Minibinder variants against the bacterial Fe-S protein assembly co-chaperone HscB

Target HscB sequence: MREKLKAADLAEDTAEIERFNDPAWIQKTLGELDDNLESVTAELKKSYVEMAAGAARIEDELKAAFEAGDEMAYQAARIKKNMILERLRELEALQL

Starting binder sequence: SLEELNKAFEKMVKTFFKLKKYGKKKILKKNPRFKKQKKDIKKILKLYELVVEIYAELYGLDEFGKAQKKKIEKVYKSLKQ

Predicted complex (target, then binder):
């Protein structure tokens, strides 16, 4: 009984190790990673479009702060806008 | 959406670490497909970091931003190995 259970455990462990070292497993998993990379790239492109549209809300914040005469809110919104625009330019430079 | 991007990013990270943990290092290190994938992941990490920073600023998601930056750094560290 003990040797039978130990042999079954060893066979399972050996099969798992052989599976991960199997060239077919590696090729399949590399294929999965390619699919994942394609998906992330597609979602990054969609996110860029969404964020560019969302940047208009910062302009509304600037306008509201200016009209209220709130210098602290105006400067905070201006810094936020500049940081977001800089990052959007970096995304454009890195993405096709 | 941010949710869809995060799902895709998490899948990519999971598959990358599965390869690093269970794949035979000598075979993977020399594999030109994996070398290219590591280069692509490095580019994606930079792009994703920028997106996370913008979303955190636009929507006040500082804790999410901090958590994802830690994950990004973990992947960068693993790319060097």
């Amino acid at each position: 009984m003990r040797e039978k259970l130990k042999a079954a455990d060893l066979a399972e462990d050996t099969a798992e190790i052989e599976r991960f070292n199997d060239p077919a497993w590696i090729q399949k998993t590399l294929g999965e990673l390619d699919d994942n990379l394609e998906s992330v790239t597609a979602e990054l492109k969609k996110s860029y479009v969404e964020m560019a549209a969302g940047a208009a809300r910062i302009e509304d914040e600037l306008k509201a702060a200016f009209e209220a005469g709130d210098e602290m809110a105006y400067q905070a919104a201006r810094i936020k806008k500049n940081m977001i625009l800089e990052r959007l330019r970096e995304l454009e430079a890195l993405q096709l | 959406s941010l949710e869809e991007l995060n799902k895709a990013f998490e899948k990519m990270v999971k598959t990358f670490f599965k390869l690093k943990k269970y794949g035979k290092k000598k075979i993977l290190k020399k594999n030109p497909r994996f070398k290219k994938q590591k280069k692509d992941i490095k580019k994606i990490l930079k792009l994703y970091e920028l997106v996370v920073e913008i979303y955190a600023e636009l929507y006040g998601l500082d804790e999410f931003g901090k958590a994802q930056k830690k994950k990004i750094e973990k992947v960068y560290k693993s790319l060097k190995q």

All structures and binding effects here are computed, not measured.

The first variant makes the binder replacements L5->Y, Y22->V and R33->H. L5 touches target E43 and L44, Y22 meets target F20 and W25, and R33 lies against target L30 and salt-bridges to target D34. Predicted binding is essentially unchanged, so the start remains the working design. Y5 adds target V40, V22 keeps both aromatic partners, and H33 hydrogen-bonds to target D34, perhaps standing in for the salt bridge.

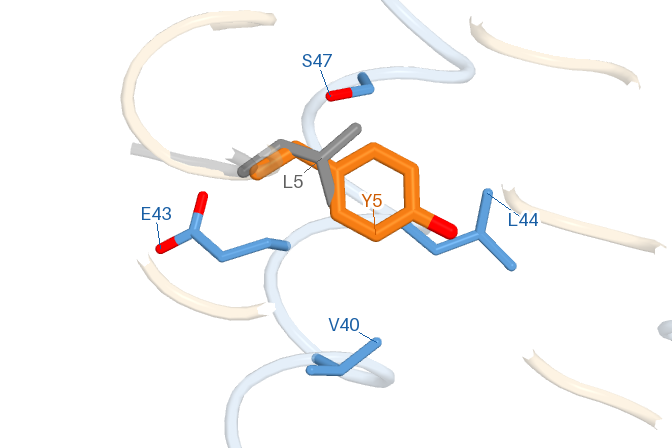
L5->Y near target V40, E43 and L44, with the old side chain gray, the new one orange and target residues blue. Throughout, dashed lines are the polar contacts of just the one model drawn; the text goes by what most predictions agree on, which may be fewer bonds.

Next come L47->Y and E57->L in the binder's third helix. L47 rests on target L44, L91 and L94, and E57 on target K80, M83 and I84. Computed binding goes up, and both replacements enter the working design. Y47 also reaches target L96, while L57 keeps target M83 and I84. Leucine probably suits that nonpolar patch better than glutamate, though the gain belongs to the pair.

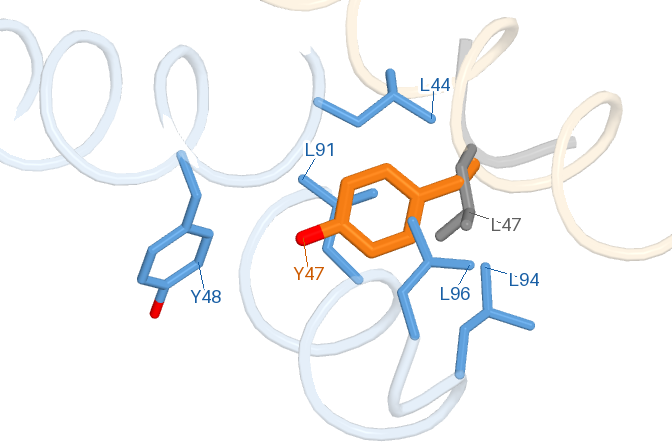
L47->Y among target L44, L91, L94 and L96.

L5->Y returns with I44->L and Y48->M. Binder L5, I44 and Y48 all touch target L44, and I44 also meets target L37 and V40. The variant scores level with the working design and is set aside. The new leucine trades target L37 for T41 and L96, while Y5 and M48 keep the old partners, suggesting an even exchange of packing.

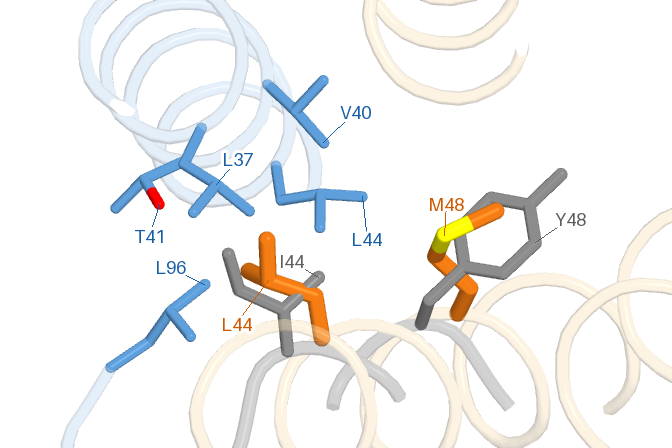
I44->L and Y48->M beside target L37, V40, T41, L44 and L96.

I41->K, K46->R and L50->M all alter the third helix. I41 grazes target L33 and L37, K46 touches target L94, and L50 lies along target R87, E90 and L91. Predicted binding is reduced. R46 retains its partner, M50 shifts from target R87 to L94, and K41 only brushes target L37. A charge beside those leucines may be the cost.

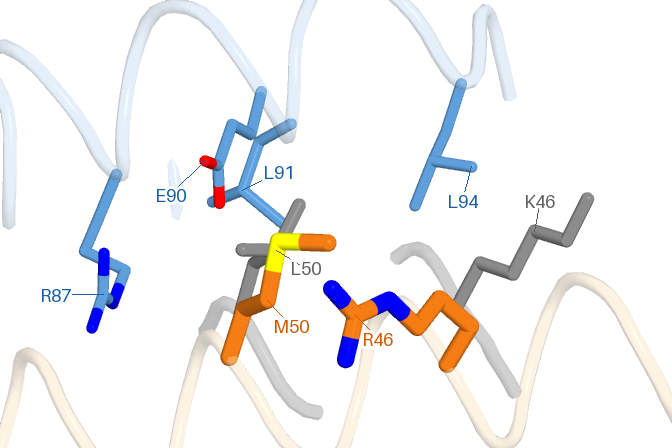
L50->M and K46->R with target R87, E90, L91 and L94.

G23->A changes a loop residue that skims target W25, and Y47->L reverts the tyrosine lying against target L44, L91, L94 and L96. Computed binding holds steady, and the working design keeps G23 and Y47. A23 makes only glancing contacts, and L47 reaches the same leucines. This hints that L57 supplies much of the earlier gain.

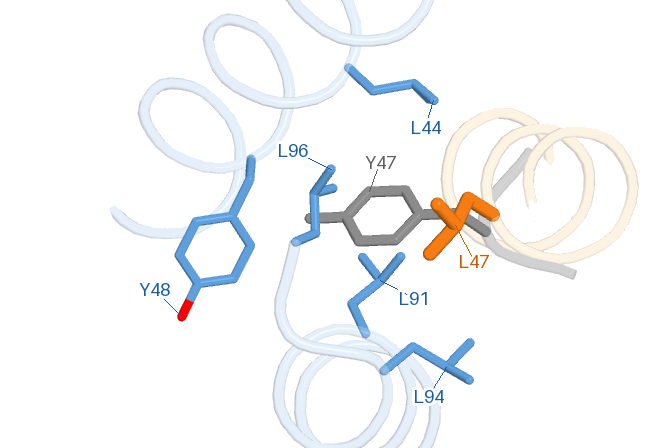
Y47->L among target L44, L91, L94 and L96.

R33->S and Q37->I replace binder residues that both make polar bonds to target D34, with Q37 also bonding to the backbone of target L30. The prediction hardly moves. Those bonds disappear, but I37 settles against target L30, L33 and L37, so nonpolar contact may compensate.

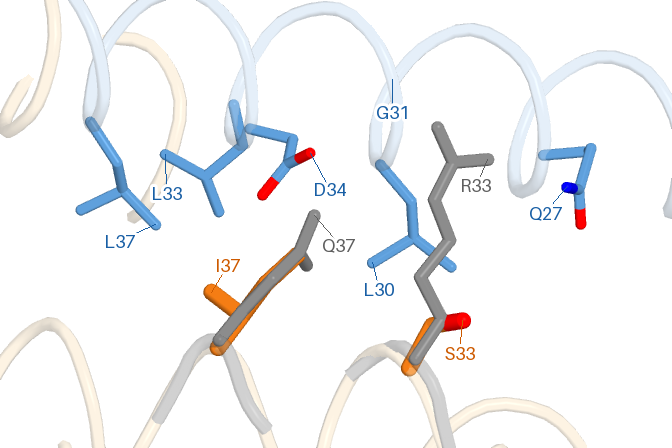
Q37->I and R33->S near target L30, L33, D34 and L37.

Another variant pairs F34->M with I44->W. F34 touches target L30, and I44 sits against target L37, V40 and L44. It scores below the working design. M34 keeps its partner, while W44 leaves target L37, reaches target L96 and hydrogen-bonds to target T41. Binder Y48 and V51 lose target L44, suggesting that the bulky ring disturbs neighboring packing.

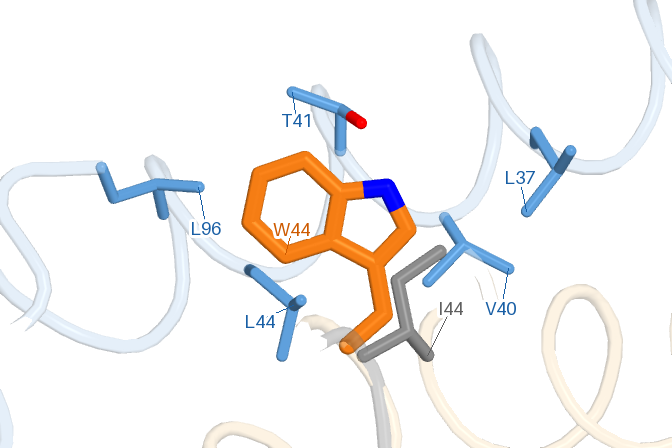
I44->W beside target L37, V40, T41, L44 and L96.

A8->Y and F9->Y, in the first helix, accompany K46->L. A8 fits against target S39 and V40, F9 grazes target V40, and K46 meets target L94. Computed binding goes down sharply, and no reliable bound arrangement emerges. Tyrosine may be too large for the space alanine occupies, but there are no contacts to confirm this.

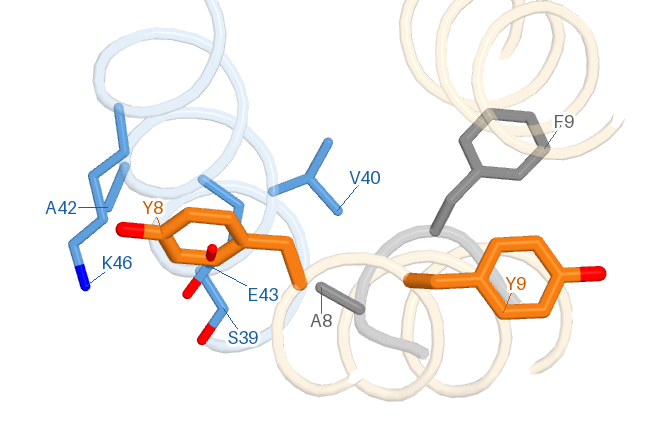
A8->Y and F9->Y near target S39, V40 and E43, with the variant overlaid on the earlier design's pose.

I44->L is now combined with I54->D and Y55->F. I44 touches target L37, V40 and L44, and I54 target M51, R87 and L88. Y55 meets target S47 and M51 and hydrogen-bonds to target E50. The variant comes out far behind in the prediction. The leucine keeps the old partners, but F55 loses the hydrogen bond. D54 salt-bridges to target R87, which probably cannot repay placing a charge beside target M51 and I84.

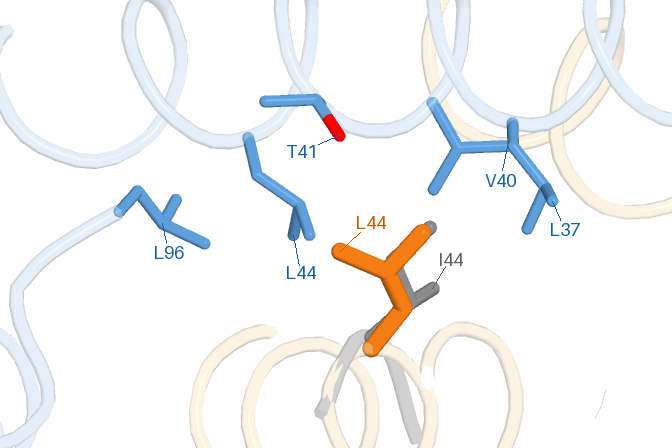
I44->L with target L37, V40 and L44.

R33->K and Q37->N revisit the binder residues facing target L30 and D34. Predicted binding stays about the same. The shorter N37 loses its hydrogen bonds but still touches target L33 and L37, and K33 preserves the salt bridge, which may be enough.

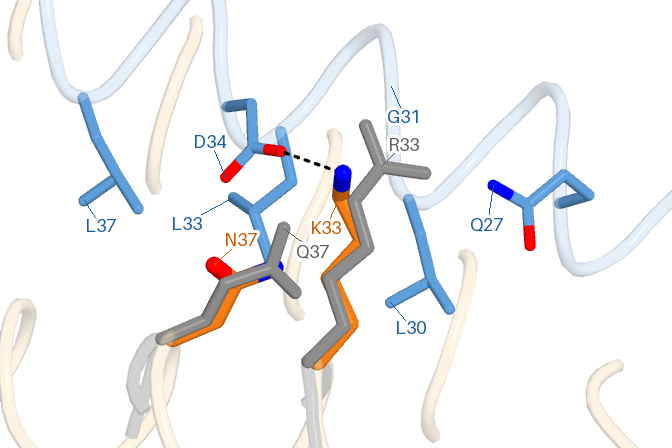
Q37->N and R33->K near target L30, L33, D34 and L37.

R33->Q and E53->D alter the binder's salt bridges to target D34 and R87, respectively. The pair is computed to be neutral. Q33 hydrogen-bonds to target D34 and D53 still pairs with target R87, so both seem adequate substitutes.

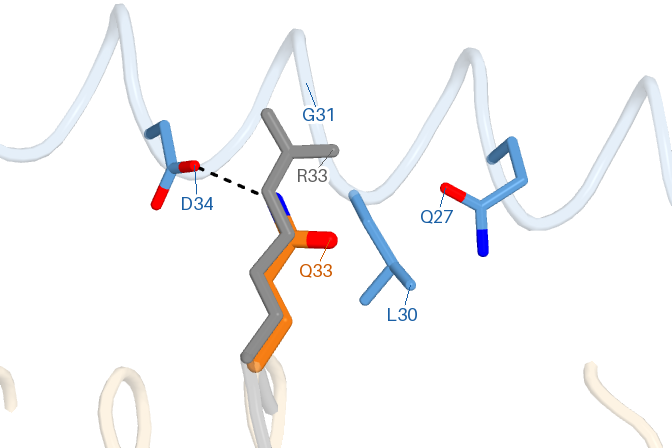
R33->Q beside target L30 and D34.

I44->H and I54->P replace isoleucines, the first touching target L37, V40 and L44, the second target M51, R87 and L88. Predicted binding is greatly reduced. H44 hydrogen-bonds to target T41 but loses target L44, as do binder Y48 and V51, and P54 loses target L88. Proline probably distorts the helix, and histidine may be too polar for its surroundings.

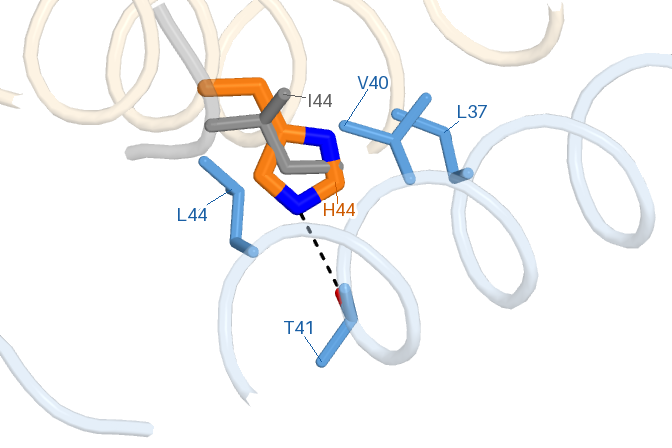
I44->H with target L37, V40, T41 and L44.

M12->N and Y47->S introduce smaller polar side chains. M12 lies on target N36, L37 and V40, and Y47 on target L44, L91, L94 and L96. The variant roughly ties with the working design. N12 loses target L37 and S47 loses target L91 and L94, while binder K11 gains a backbone hydrogen bond with target N36. The contacts do not readily explain this tolerance.

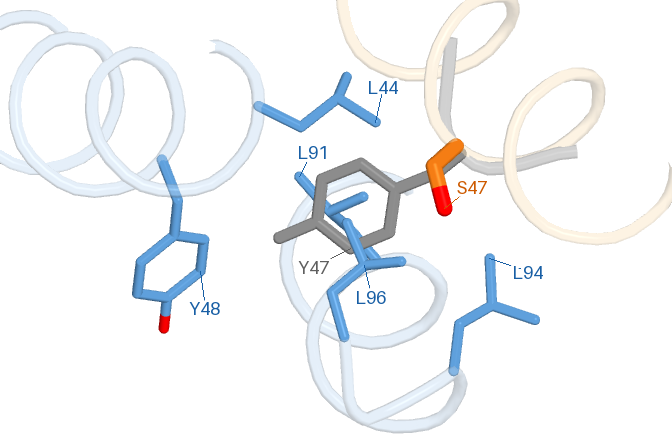
Y47->S among target L44, L91, L94 and L96.

R33->G, K43->R and E53->L come together. R33 and E53 form salt bridges to target D34 and R87, and K43 touches target L96. The set is computed to be strongly unfavorable, and the binder cannot be placed with confidence. Other replacements at position 33 are tolerated, so possible causes include glycine loosening the helix or the loss of the E53 charge.

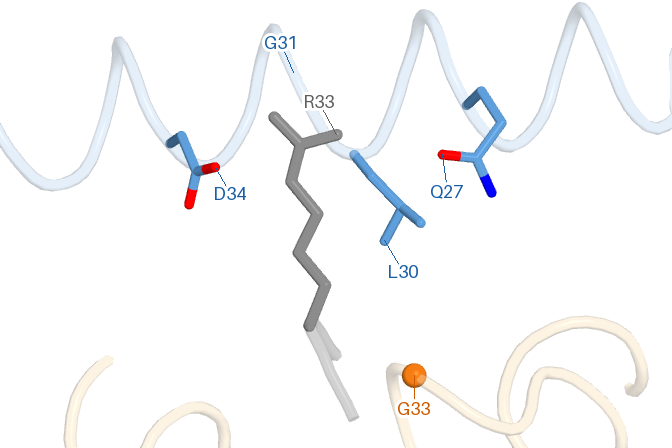
R33->G near target L30 and D34, with the variant superimposed on the earlier design's pose.

T15->S is paired with L28->D. T15 touches target E32 and L33 and hydrogen-bonds to target N36, while L28, in the second helix, brushes target I26 and L30. Computed binding is about unchanged. S15 keeps the hydrogen bond, and D28 makes no lasting contact, suggesting that its position is peripheral.

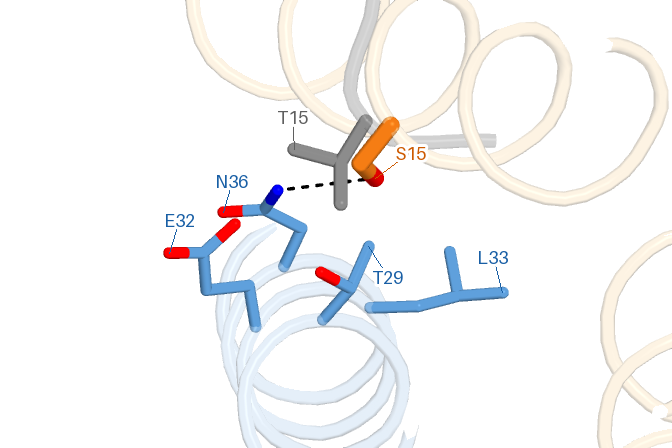
T15->S beside target E32, L33 and N36.

The loop replacements S1->Y and N31->V accompany I54->F. S1 skims target E43 and E50, N31 skims target Q27 and L30, and I54 rests on target M51, R87 and L88. The variant scores far below the working design. Y1 meets target E50 and V31 stays marginal. F54 gains target I84 but loses target R87 and L88, so the ring may fit poorly.

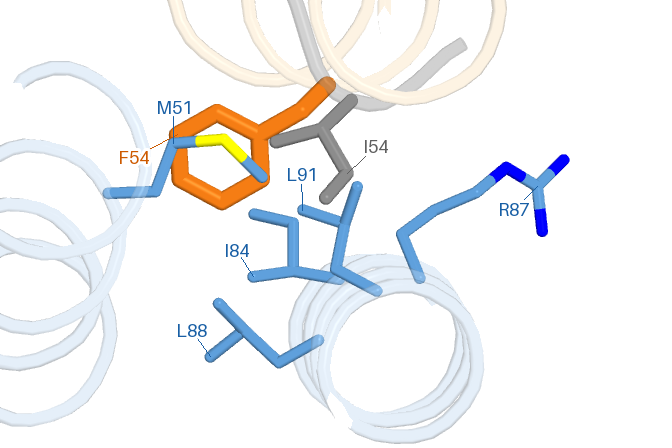
I54->F among target M51, I84, R87 and L88.

F9->Y reappears with R33->I and Y48->F. F9 grazes target V40, R33 engages target L30 and D34, and binder Y48 touches target L44. The prediction is much the same. Y9 and F48 keep their contacts, and I33 gives up a seemingly dispensable salt bridge. The tolerance of Y9 points toward A8->Y or K46->L as the source of the earlier drop.

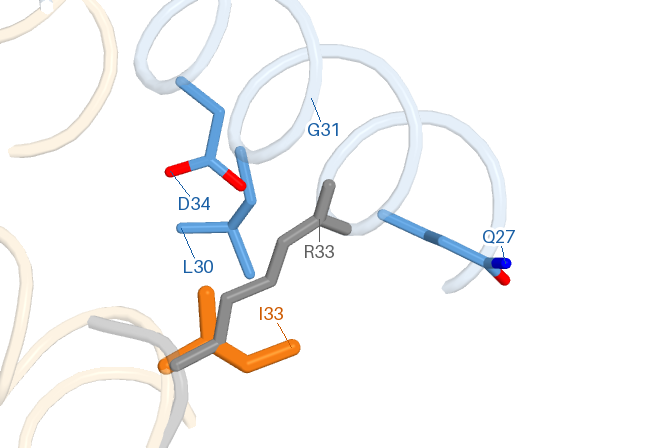
R33->I beside target L30 and D34.

D40->A, K43->H and V51->S run along the third helix. D40 lies against target L37, K43 against target L96, and V51 against target L44, M51 and L91. Predicted binding is improved, and all three join the working design. A40 keeps target L37, H43 hydrogen-bonds to the backbone of target L94 and Q95, and S51 retains only target M51. Binder Y55 gains a hydrogen bond to target S47. The new bonds and the removal of a charge beside leucine plausibly help, but no replacement is tested alone.

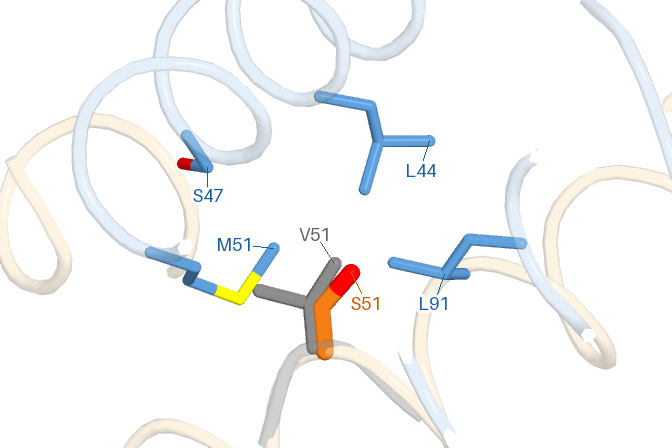
V51->S with target L44, S47, M51 and L91.

T15->I and Y48->L are made on this background. T15 touches target E32 and L33 and hydrogen-bonds to target N36, and binder Y48 meets target L44. Computed binding goes down steeply. I15 keeps only target L33, L48 has no stable contact, and binder K18 loses its salt bridge to target E32. Since serine is tolerated at position 15, the missing hydroxyl is a likely contributor, though L48 may share the cost.

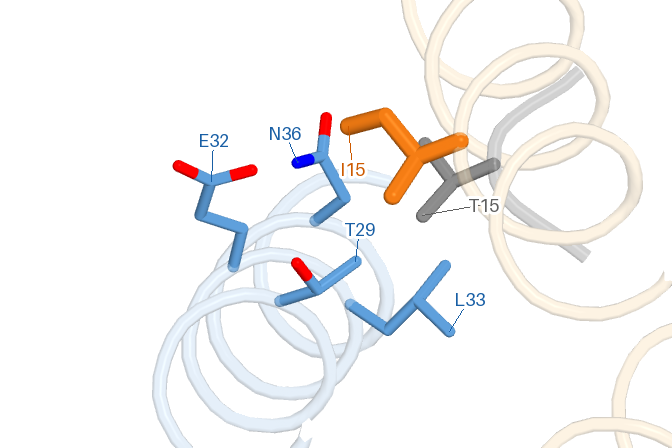
T15->I beside target E32, L33 and N36.

The best design overall carries D40->A, K43->H, L47->Y, V51->S and E57->L. It comes out far ahead of the start in the prediction, with a confidently modelled interface.

Final binder sequence: SLEELNKAFEKMVKTFFKLKKYGKKKILKKNPRFKKQKKAIKHILKYYELSVEIYALLYGLDEFGKAQKKKIEKVYKSLKQ

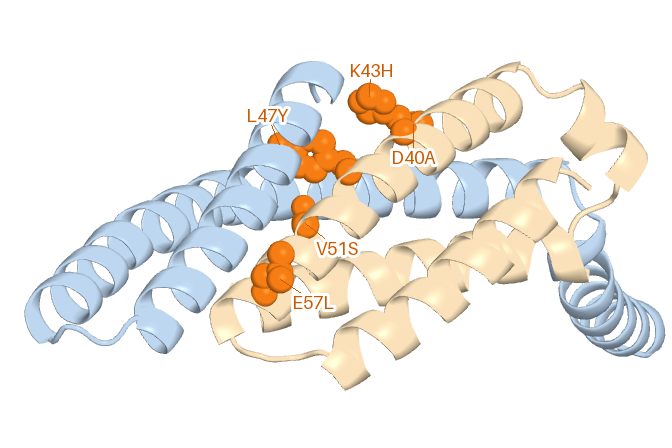
The final complex, with the target pale blue, the binder pale orange and side chains that differ from the start as orange spheres.

The predictions favor a binder that covers the nonpolar faces of the target's helices with closely fitting side chains, although grouped replacements leave individual contributions uncertain. On the binder, that means isoleucine or leucine at 44 against target V40 and L44, isoleucine at 54 between target M51 and L88, and leucine at 57 beside target M83 and I84. Alanine appears suitable at binder positions 8 and 40.

The favored polar contacts are a small hydroxyl side chain at binder 15 for target N36, histidine at 43 for the backbone of target L94 and Q95, tyrosine at 55 for target S47 and E50, and an acid at 53 for target R87. Binder positions 33 and 47 accept varied side chains. The predictions disfavor variants with bulky rings at 8, 44 or 54, a charge at 41 or 54, isoleucine at 15, or glycine or proline introduced into the third helix.